# Mutations in a minibinder against a Trifolium TF-B3 domain-containing protein

The target is a TF-B3 domain-containing protein from Trifolium.

Target sequence: MATERNSLQASPMSFKNSEAKKEANQFTSTLENPHFTIKLKSNHWNVYKPRIQISFARKYLCLKKKIIKLRFDEELWTVNLASYPSEPAVKLSEGWSQFVEENKLQPGDVCVFELFNEEDIVFDVHVFRGRN

Starting binder sequence: MLTKQERLDNYYDNIYATIDEVIDEYPDLSEKERLKKFAEYLKGLKEKLEKQGFKLKLDDKKGSYYIINPDGTKQYIALDDLEEFLKENQ

Predicted complex (target, then binder):
């Protein structure tokens, strides 16, 4: 049942002036490729290991993939995936903080990861800045 | 129509989206500790909703939460959006 996708994306707000979340939701409503979204959080963004939705990871990453590539501004970053035996979780890990730092991502920013190539596991990253 | 695993995945995705948003995650918190904090948060959220005439329910077939509005109609809404929803209705 796909109705839930619209309901989830139609939610008006996060706990901050969430213009970035609105823009990201509007953008993802037009995407046909598989995608997931991560909101950068305060207090931990340099060391934050963002969680990938398990529904996405199970379907497209097979829970065994160890490395992905992010494409942003015509450049490519290699980022590790961390999986945890005690929980069904996959998180971005090594390489993520470098991507964040080099691209000046800040708390409140929203990143949409569009799966560009399922075989090579390359994501196009779309960034919606929360505070410009 | 969803498989049991898909429903479970949706359920966990909702829980962890809420946990990640509401509870400052430390790498050292165990899953048990995070789920306990989530349960406490959910109880408080249900109480806030009930004060305004809403009821929070889980749709087991989808692994998704919804609320019942005071007029009896249903509305699917993400758990981590409910706090803002409550503000907008006050």

All structures and binding effects described here are computed predictions, not measurements.

## 1. Binder Glu31

When introduced into the starting binder, glutamate 31 to lysine is predicted to impair binding. Glu31, in helix 2, lies near the like-charged target Glu87, so a positive side chain might seem a better match. However, the variant cannot be placed reliably on the target, and the contacts do not explain why. The starting binder remains the working design.

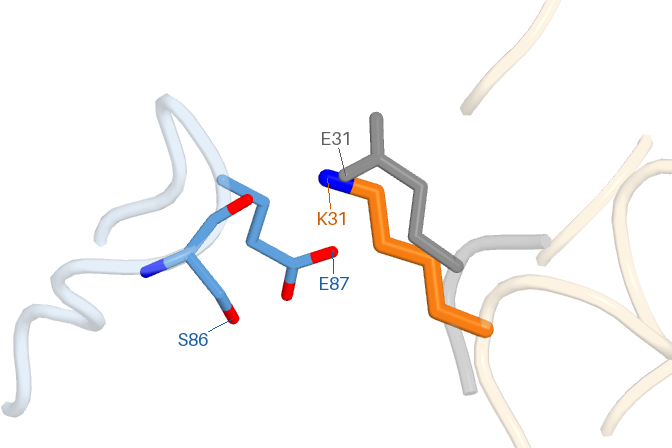
Glutamate 31 to lysine, overlaid on the earlier pose near target Ser86 and Glu87, with the old side chain gray, the new one orange and target residues blue. Each close-up shows one of several predicted models, with close polar atoms joined by dashes; a bond that most other predictions lack is treated as absent in the text.

## 2. Binder Glu84

The glutamate 84 to isoleucine substitution is roughly neutral for predicted affinity. The binder changes position, but neither the charged nor the hydrophobic side chain makes a persistent target contact from this site in helix 3. The mutation is not kept.

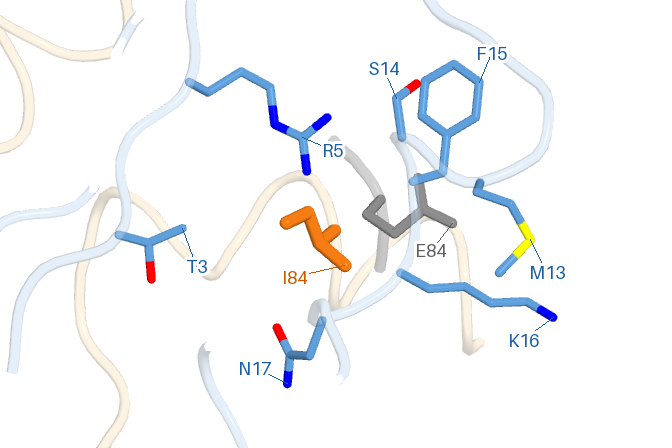
Glutamate 84 to isoleucine, with target residues including Met13, Ser14 and Phe15.

## 3. Binder Ser64

With serine 64 to arginine, the modelled complex seems about as tightly bound. The binder settles differently, yet the long, positive arginine in strand 2 finds no lasting partner on the target, just as serine found none. Ser64 stays.

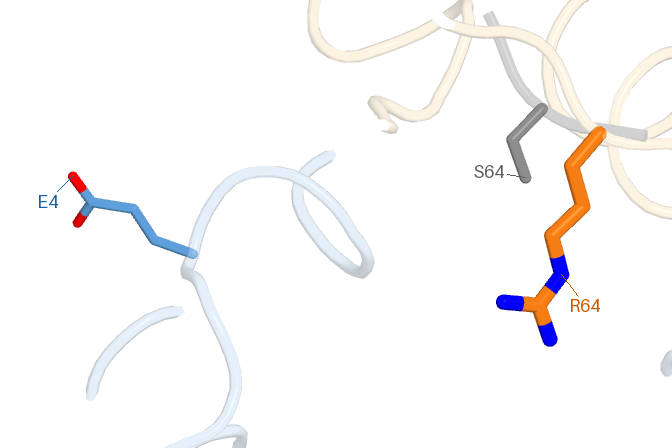
Serine 64 to arginine, with target Glu4.

## 4. Binder Asp9

Changing aspartate 9 to asparagine gives a predicted loss of affinity. Asp9, in helix 1, rests against target Ile54, Ser55 and Arg58 and forms a salt bridge with Arg58. Asparagine has a similar size but no charge, so the missing salt bridge may be why the variant has no dependable binding position. Asp9 is retained.

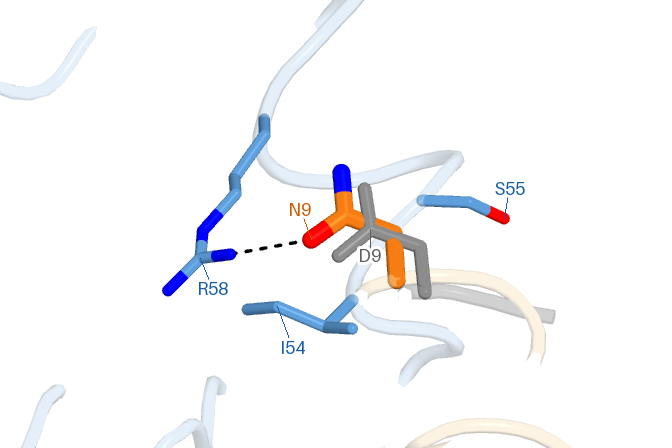
Aspartate 9 to asparagine, with target Ile54, Ser55 and Arg58.

## 5. Binder Asp13

For the aspartate 13 to threonine variant, predicted binding deteriorates. Asp13, in helix 1, contacts target Gln53 and Ile54 and hydrogen-bonds to the backbone of Ile54 and Ser55 and to the Ser55 side chain. A carboxylate suits the exposed backbone amides at the start of a helix, and threonine's hydroxyl probably cannot replace it. The variant's placement is uncertain, and it is dropped.

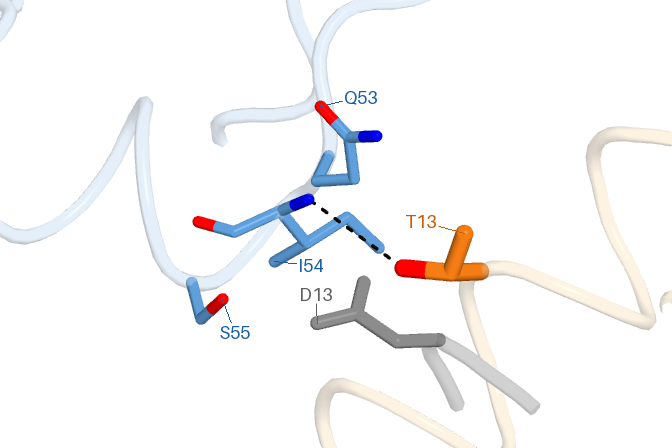
Aspartate 13 to threonine, with target Gln53, Ile54 and Ser55.

## 6. Binder Asp13

Aspartate 13 to lysine is expected to weaken binding greatly. Lysine is long and positive and cannot accept the hydrogen bonds offered by target Ile54 and Ser55, which plausibly explains a larger loss than with threonine. No reliable complex emerges, and Asp13 stays.

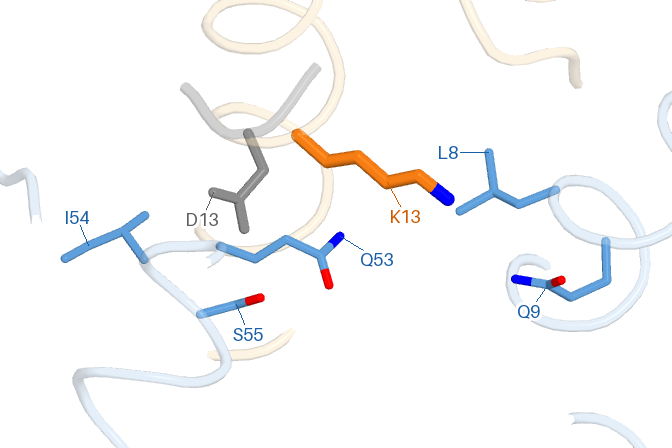
Aspartate 13 to lysine, overlaid on the earlier pose near target Gln53, Ile54 and Ser55.

## 7. Binder Asp9

When introduced into the working design, aspartate 9 to glutamate impairs predicted binding. Glutamate keeps the charge that pairs with target Arg58 but adds a methylene group, and the binder no longer docks convincingly. Together with the asparagine result, this suggests that the site needs both a negative charge and a short reach. The mutation is discarded.

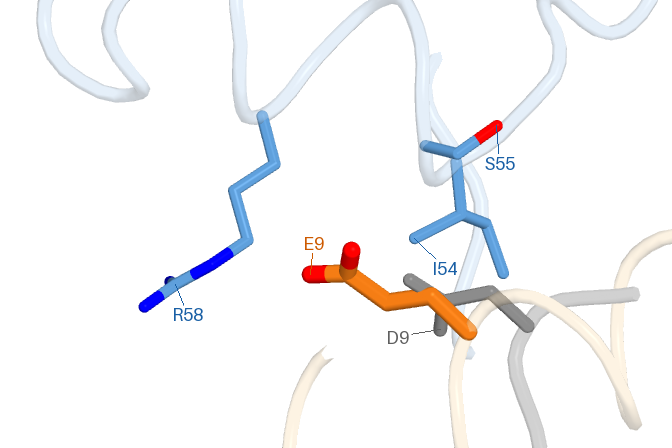
Aspartate 9 to glutamate, with target Ile54, Ser55 and Arg58.

## 8. Binder Tyr76

The tyrosine 76 to proline substitution is about neutral with respect to predicted affinity. Neither residue, in strand 3, engages the target consistently. The binder moves, and its Arg34 is no longer near the like-charged target Arg51, but no net benefit follows. Tyr76 remains.

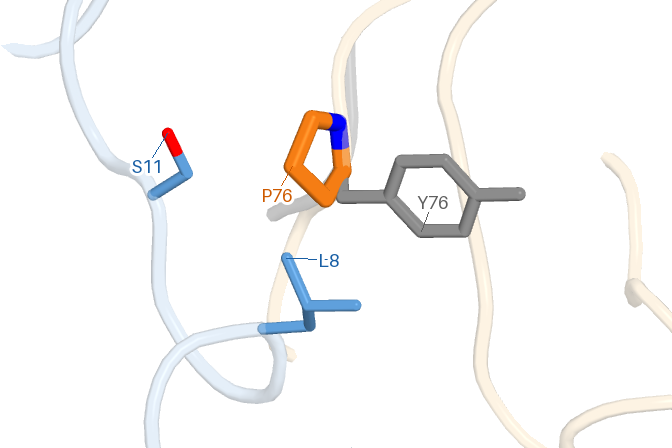
Tyrosine 76 to proline, with the old binder overlaid on the new pose near target Leu8 and Ser11.

## 9. Binder Asp13 and Tyr16

With aspartate 13 to glutamate and tyrosine 16 to methionine, the modelled complex seems far more loosely bound. Glutamate may overreach the hydrogen-bonding site at target Ile54 and Ser55, while methionine lacks the aromatic ring of Tyr16, which lies against target Arg51. The variant has no trustworthy placement, and the two effects cannot be separated. Neither mutation is kept.

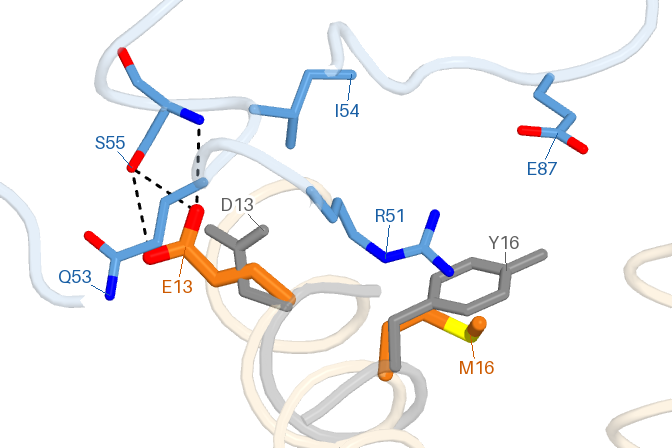
Aspartate 13 to glutamate and tyrosine 16 to methionine, with target Arg51, Gln53, Ile54, Ser55 and Glu87.

## 10. Binder Asn10 and Glu84

Combining asparagine 10 to leucine with glutamate 84 to aspartate gives a predicted loss of affinity. Asn10, in helix 1, only grazes target Ser55, and Glu84 has no regular partner, yet the variant's position on the target becomes uncertain. These sparse contacts neither explain the loss nor assign it to one mutation. Both are dropped.

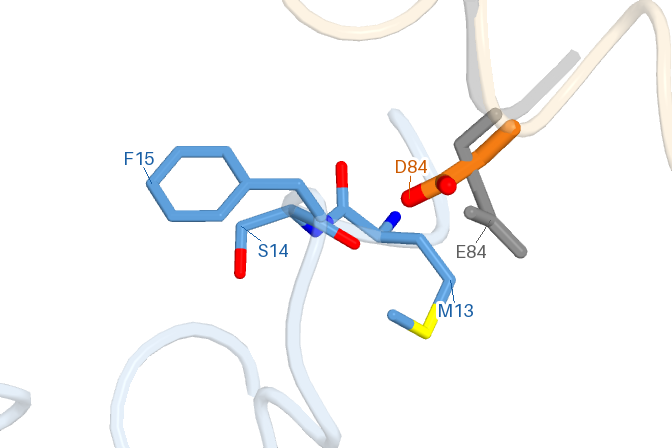
Glutamate 84 to aspartate, overlaid on the earlier pose near target Met13, Ser14 and Phe15.

## 11. Binder Thr18 and Glu84

For the variant with threonine 18 to valine and glutamate 84 to isoleucine, predicted binding improves. The binder repositions, and Ile84 now lies against target Ser18. Binder position 18, in helix 1, has no sustained target contact before or after. Because Ile84 alone was neutral, valine probably contributes indirectly, perhaps through the binder's own packing, though it may need Ile84 to do so. This variant becomes the working design.

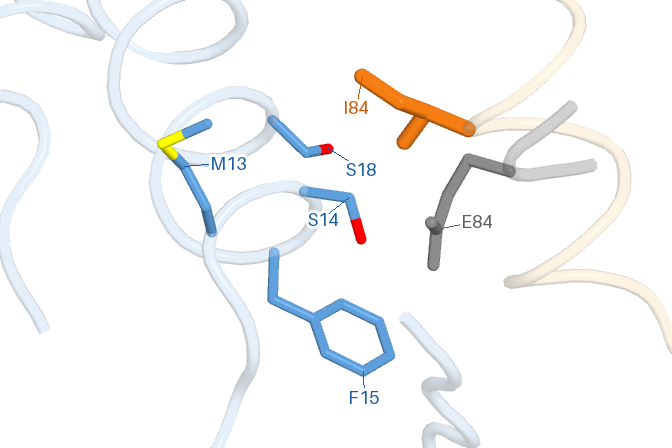
Glutamate 84 to isoleucine, with target Met13, Ser14, Phe15 and Ser18.

## 12. Binder Asp13 and Tyr16

Aspartate 13 to glutamine with tyrosine 16 to isoleucine is expected to weaken binding greatly. Glutamine removes the charge facing target Ile54 and Ser55, and isoleucine removes the flat ring of Tyr16, which in the working design touches target Pro88 as well as Arg51. Either change could account for the lack of a reliable complex, and neither is carried forward.

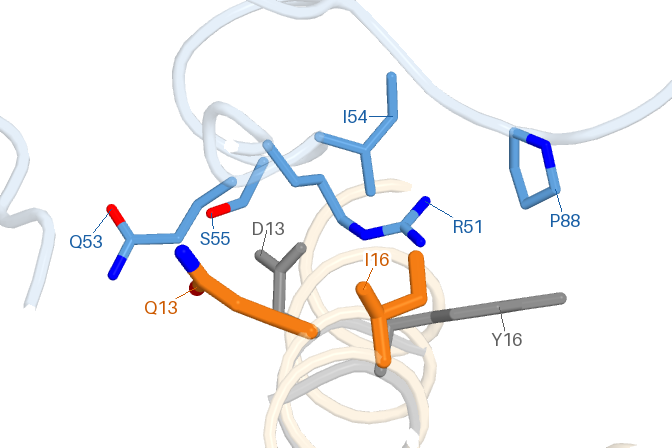
Aspartate 13 to glutamine and tyrosine 16 to isoleucine, overlaid on the earlier pose near target Arg51, Gln53, Ile54, Ser55 and Pro88.

## 13. Binder Phe38

When introduced into the working design, phenylalanine 38 to leucine improves predicted binding. Neither side chain, in helix 2, has a stable target contact. The binder adjusts its position, however, and Ile84 gains contacts with target Lys21 and Lys22, whose hydrocarbon stems suit a nonpolar partner. The smaller leucine may let the binder's helices settle more favorably. Leu38 joins the working design.

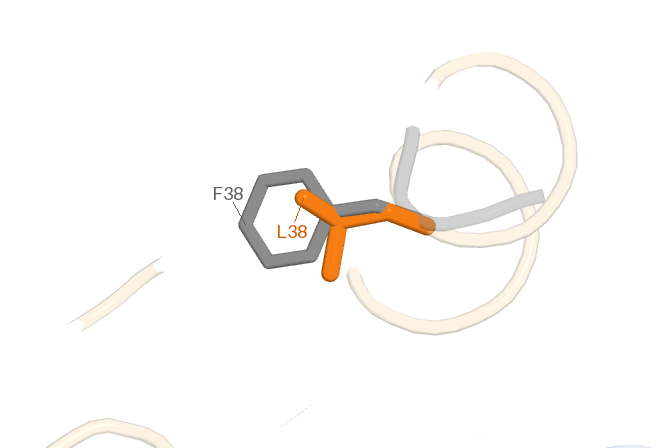
Phenylalanine 38 to leucine, with the old binder overlaid on the new pose and no target residue close enough to draw.

## 14. Binder Glu47

The glutamate 47 to asparagine substitution is essentially neutral for predicted affinity. This helix 2 position stays clear of the target with either residue. As the binder moves, its Pro27 leaves target Trp45 and its Ile84 leaves target Lys22, at little apparent cost. Glu47 is retained.

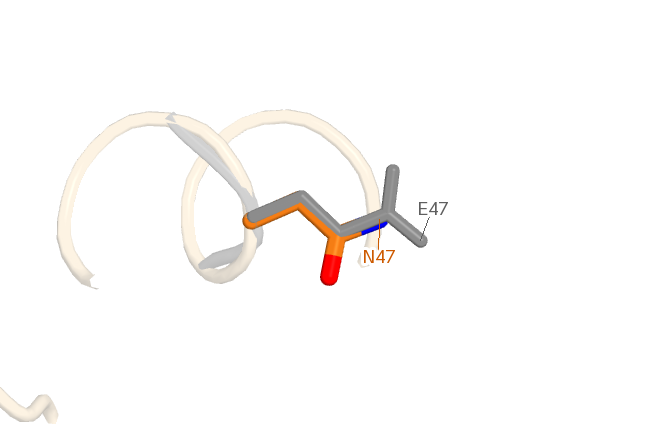
Glutamate 47 to asparagine, with the old binder overlaid on the new pose and no target residue within drawing range.

## 15. Binder Pro27

With proline 27 to methionine, the modelled complex seems about as tightly bound. Pro27, in a loop, rests on target Trp45, whereas methionine finds no consistent partner in the rearranged complex. The Trp45 contact therefore appears dispensable. The working design is unchanged.

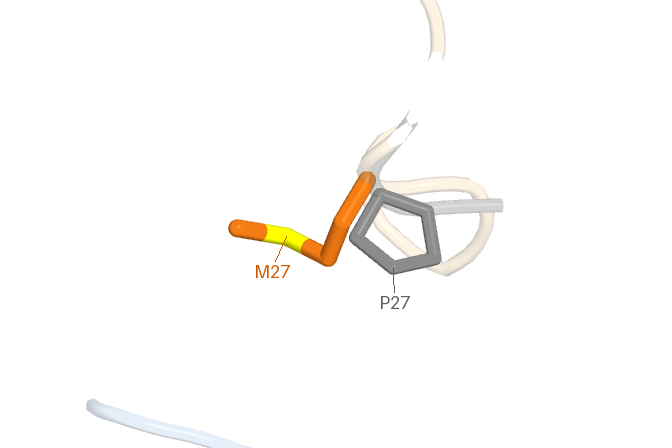
Proline 27 to methionine, with the old binder overlaid on the new pose and no target residue near enough to show.

## 16. Binder Glu21

Changing glutamate 21 to proline gives a predicted loss of affinity. Glu21, in helix 1, lies against target Lys39 and forms a salt bridge with it, while proline holds no target contact. The binder moves, bringing its Tyr16 onto target Ile54 but separating Pro27 from target Trp45 and Ile84 from target Lys22. The lost charge pair and proline's tendency to distort helices are both plausible causes. Glu21 stays.

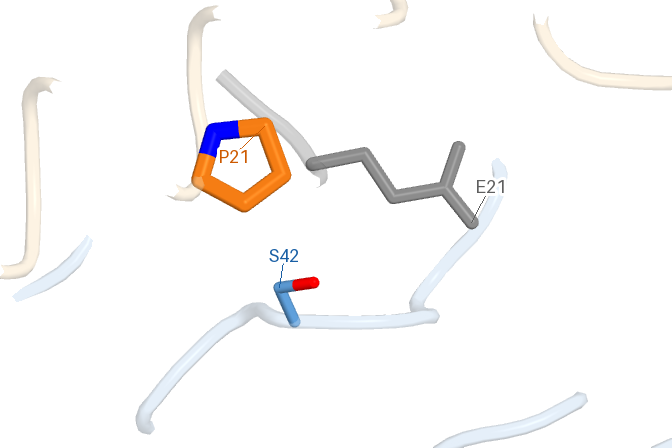
Glutamate 21 to proline, with the old binder overlaid on the new pose near target Ser42.

## 17. Binder Glu83

For the glutamate 83 to aspartate variant, predicted binding improves. Glu83, in helix 3, only brushes target Ser14, whereas Asp83 sits against target Phe15 and hydrogen-bonds to its backbone. The shorter side chain probably holds the carboxylate at a better distance.

The binder also reseats. Its Glu21 gains a salt bridge with target Lys41, and its Asp24 contacts Lys41 and hydrogen-bonds to the backbone of target Ser42. These gains apparently outweigh the lost packing of Glu21 against target Lys39 and of Pro27 against target Trp45. Asp83 enters the working design.

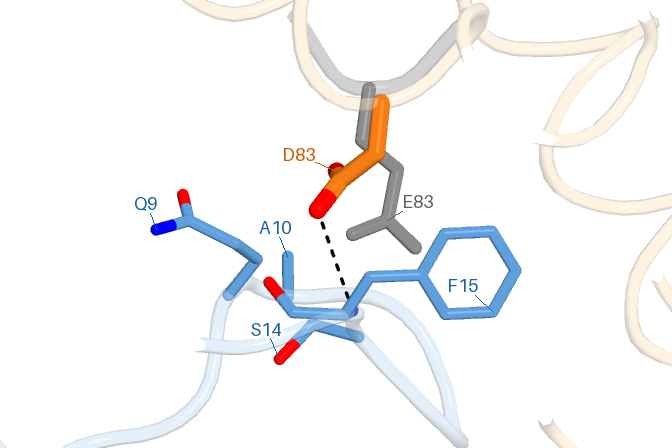
Glutamate 83 to aspartate, with target Gln9, Ala10, Ser14 and Phe15.

## 18. Binder Lys48

Lysine 48 to glutamate is expected to leave binding about as it is. Lys48, in helix 2, has a marginal contact with target Ser11, which glutamate lacks. Binder Asp80, Asp83 and Ile84 gain contacts with target Asn17, while Asp80 loses its salt bridge with target Lys21, and binder Ile84 and Lys87 part from target Ser18. The exchanges seem to balance, and Lys48 is kept.

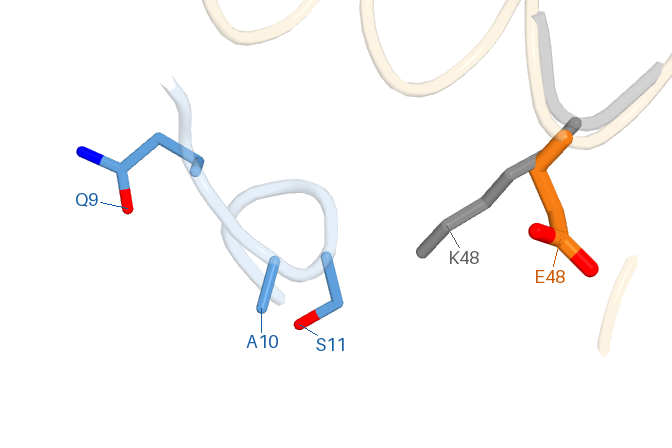
Lysine 48 to glutamate, with target Gln9, Ala10 and Ser11.

## 19. Binder Gln52

When introduced into the working design, glutamine 52 to arginine has no clear effect on predicted binding. Neither side chain maintains a target contact from this site in helix 2. Binder Tyr12 loses its contact with target Pro88, and binder Lys87 its hydrogen bond to target Ser18, without evident penalty. The mutation is not adopted.

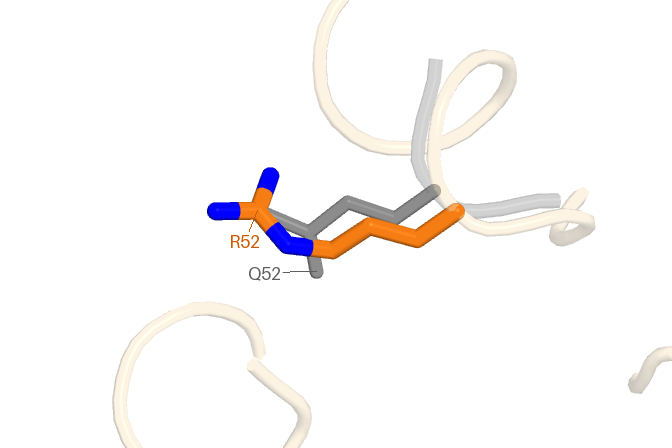
Glutamine 52 to arginine, with no target residue close enough to draw.

## The final design

The best design overall is variant 17, which carries threonine 18 to valine, phenylalanine 38 to leucine, glutamate 83 to aspartate and glutamate 84 to isoleucine. Its predicted binding is far better than that of the starting binder, and its interface is modelled with confidence.

Final binder sequence: MLTKQERLDNYYDNIYAVIDEVIDEYPDLSEKERLKKLAEYLKGLKEKLEKQGFKLKLDDKKGSYYIINPDGTKQYIALDDLDIFLKENQ

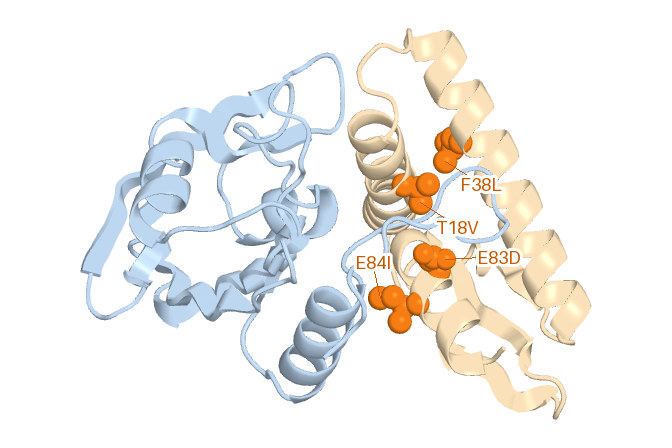
The final complex, with the target pale blue, the binder pale orange and the side chains that differ from the start as orange spheres.

## What the predictions favor

The predictions favor an acidic binder helix 1 facing the target's basic residues and exposed backbone. Short carboxylates are preferred at Asp9, for target Arg58, and at Asp13, for target Ile54 and Ser55. Binder Asp20 pairs with target Arg51, Glu21 with target Lys39 and Lys41, and Asp24 with the backbone of target Ser42 and Asn43. The ring of binder Tyr16 covers target Arg51 and Pro88, although its importance is never tested alone.

On helix 3, the predictions favor aspartate at 83 for the backbone of target Phe15. In the final model, binder Ile84 provides a nonpolar surface for target Ser18 and Lys21, with Asp80, Asp81 and Glu88 pairing with target Lys21 and Lys22. Binder Val22, Tyr26 and Tyr41 gather around target Met13. Aliphatic residues at binder positions 18 and 38 appear to help indirectly.

The changes to avoid are neutralizing or lengthening Asp9, replacing Asp13, placing proline at 21 and reversing the charge of Glu31. Mutations at binder positions 27, 47, 48, 52, 64 and 76 offer no predicted advantage among those tried.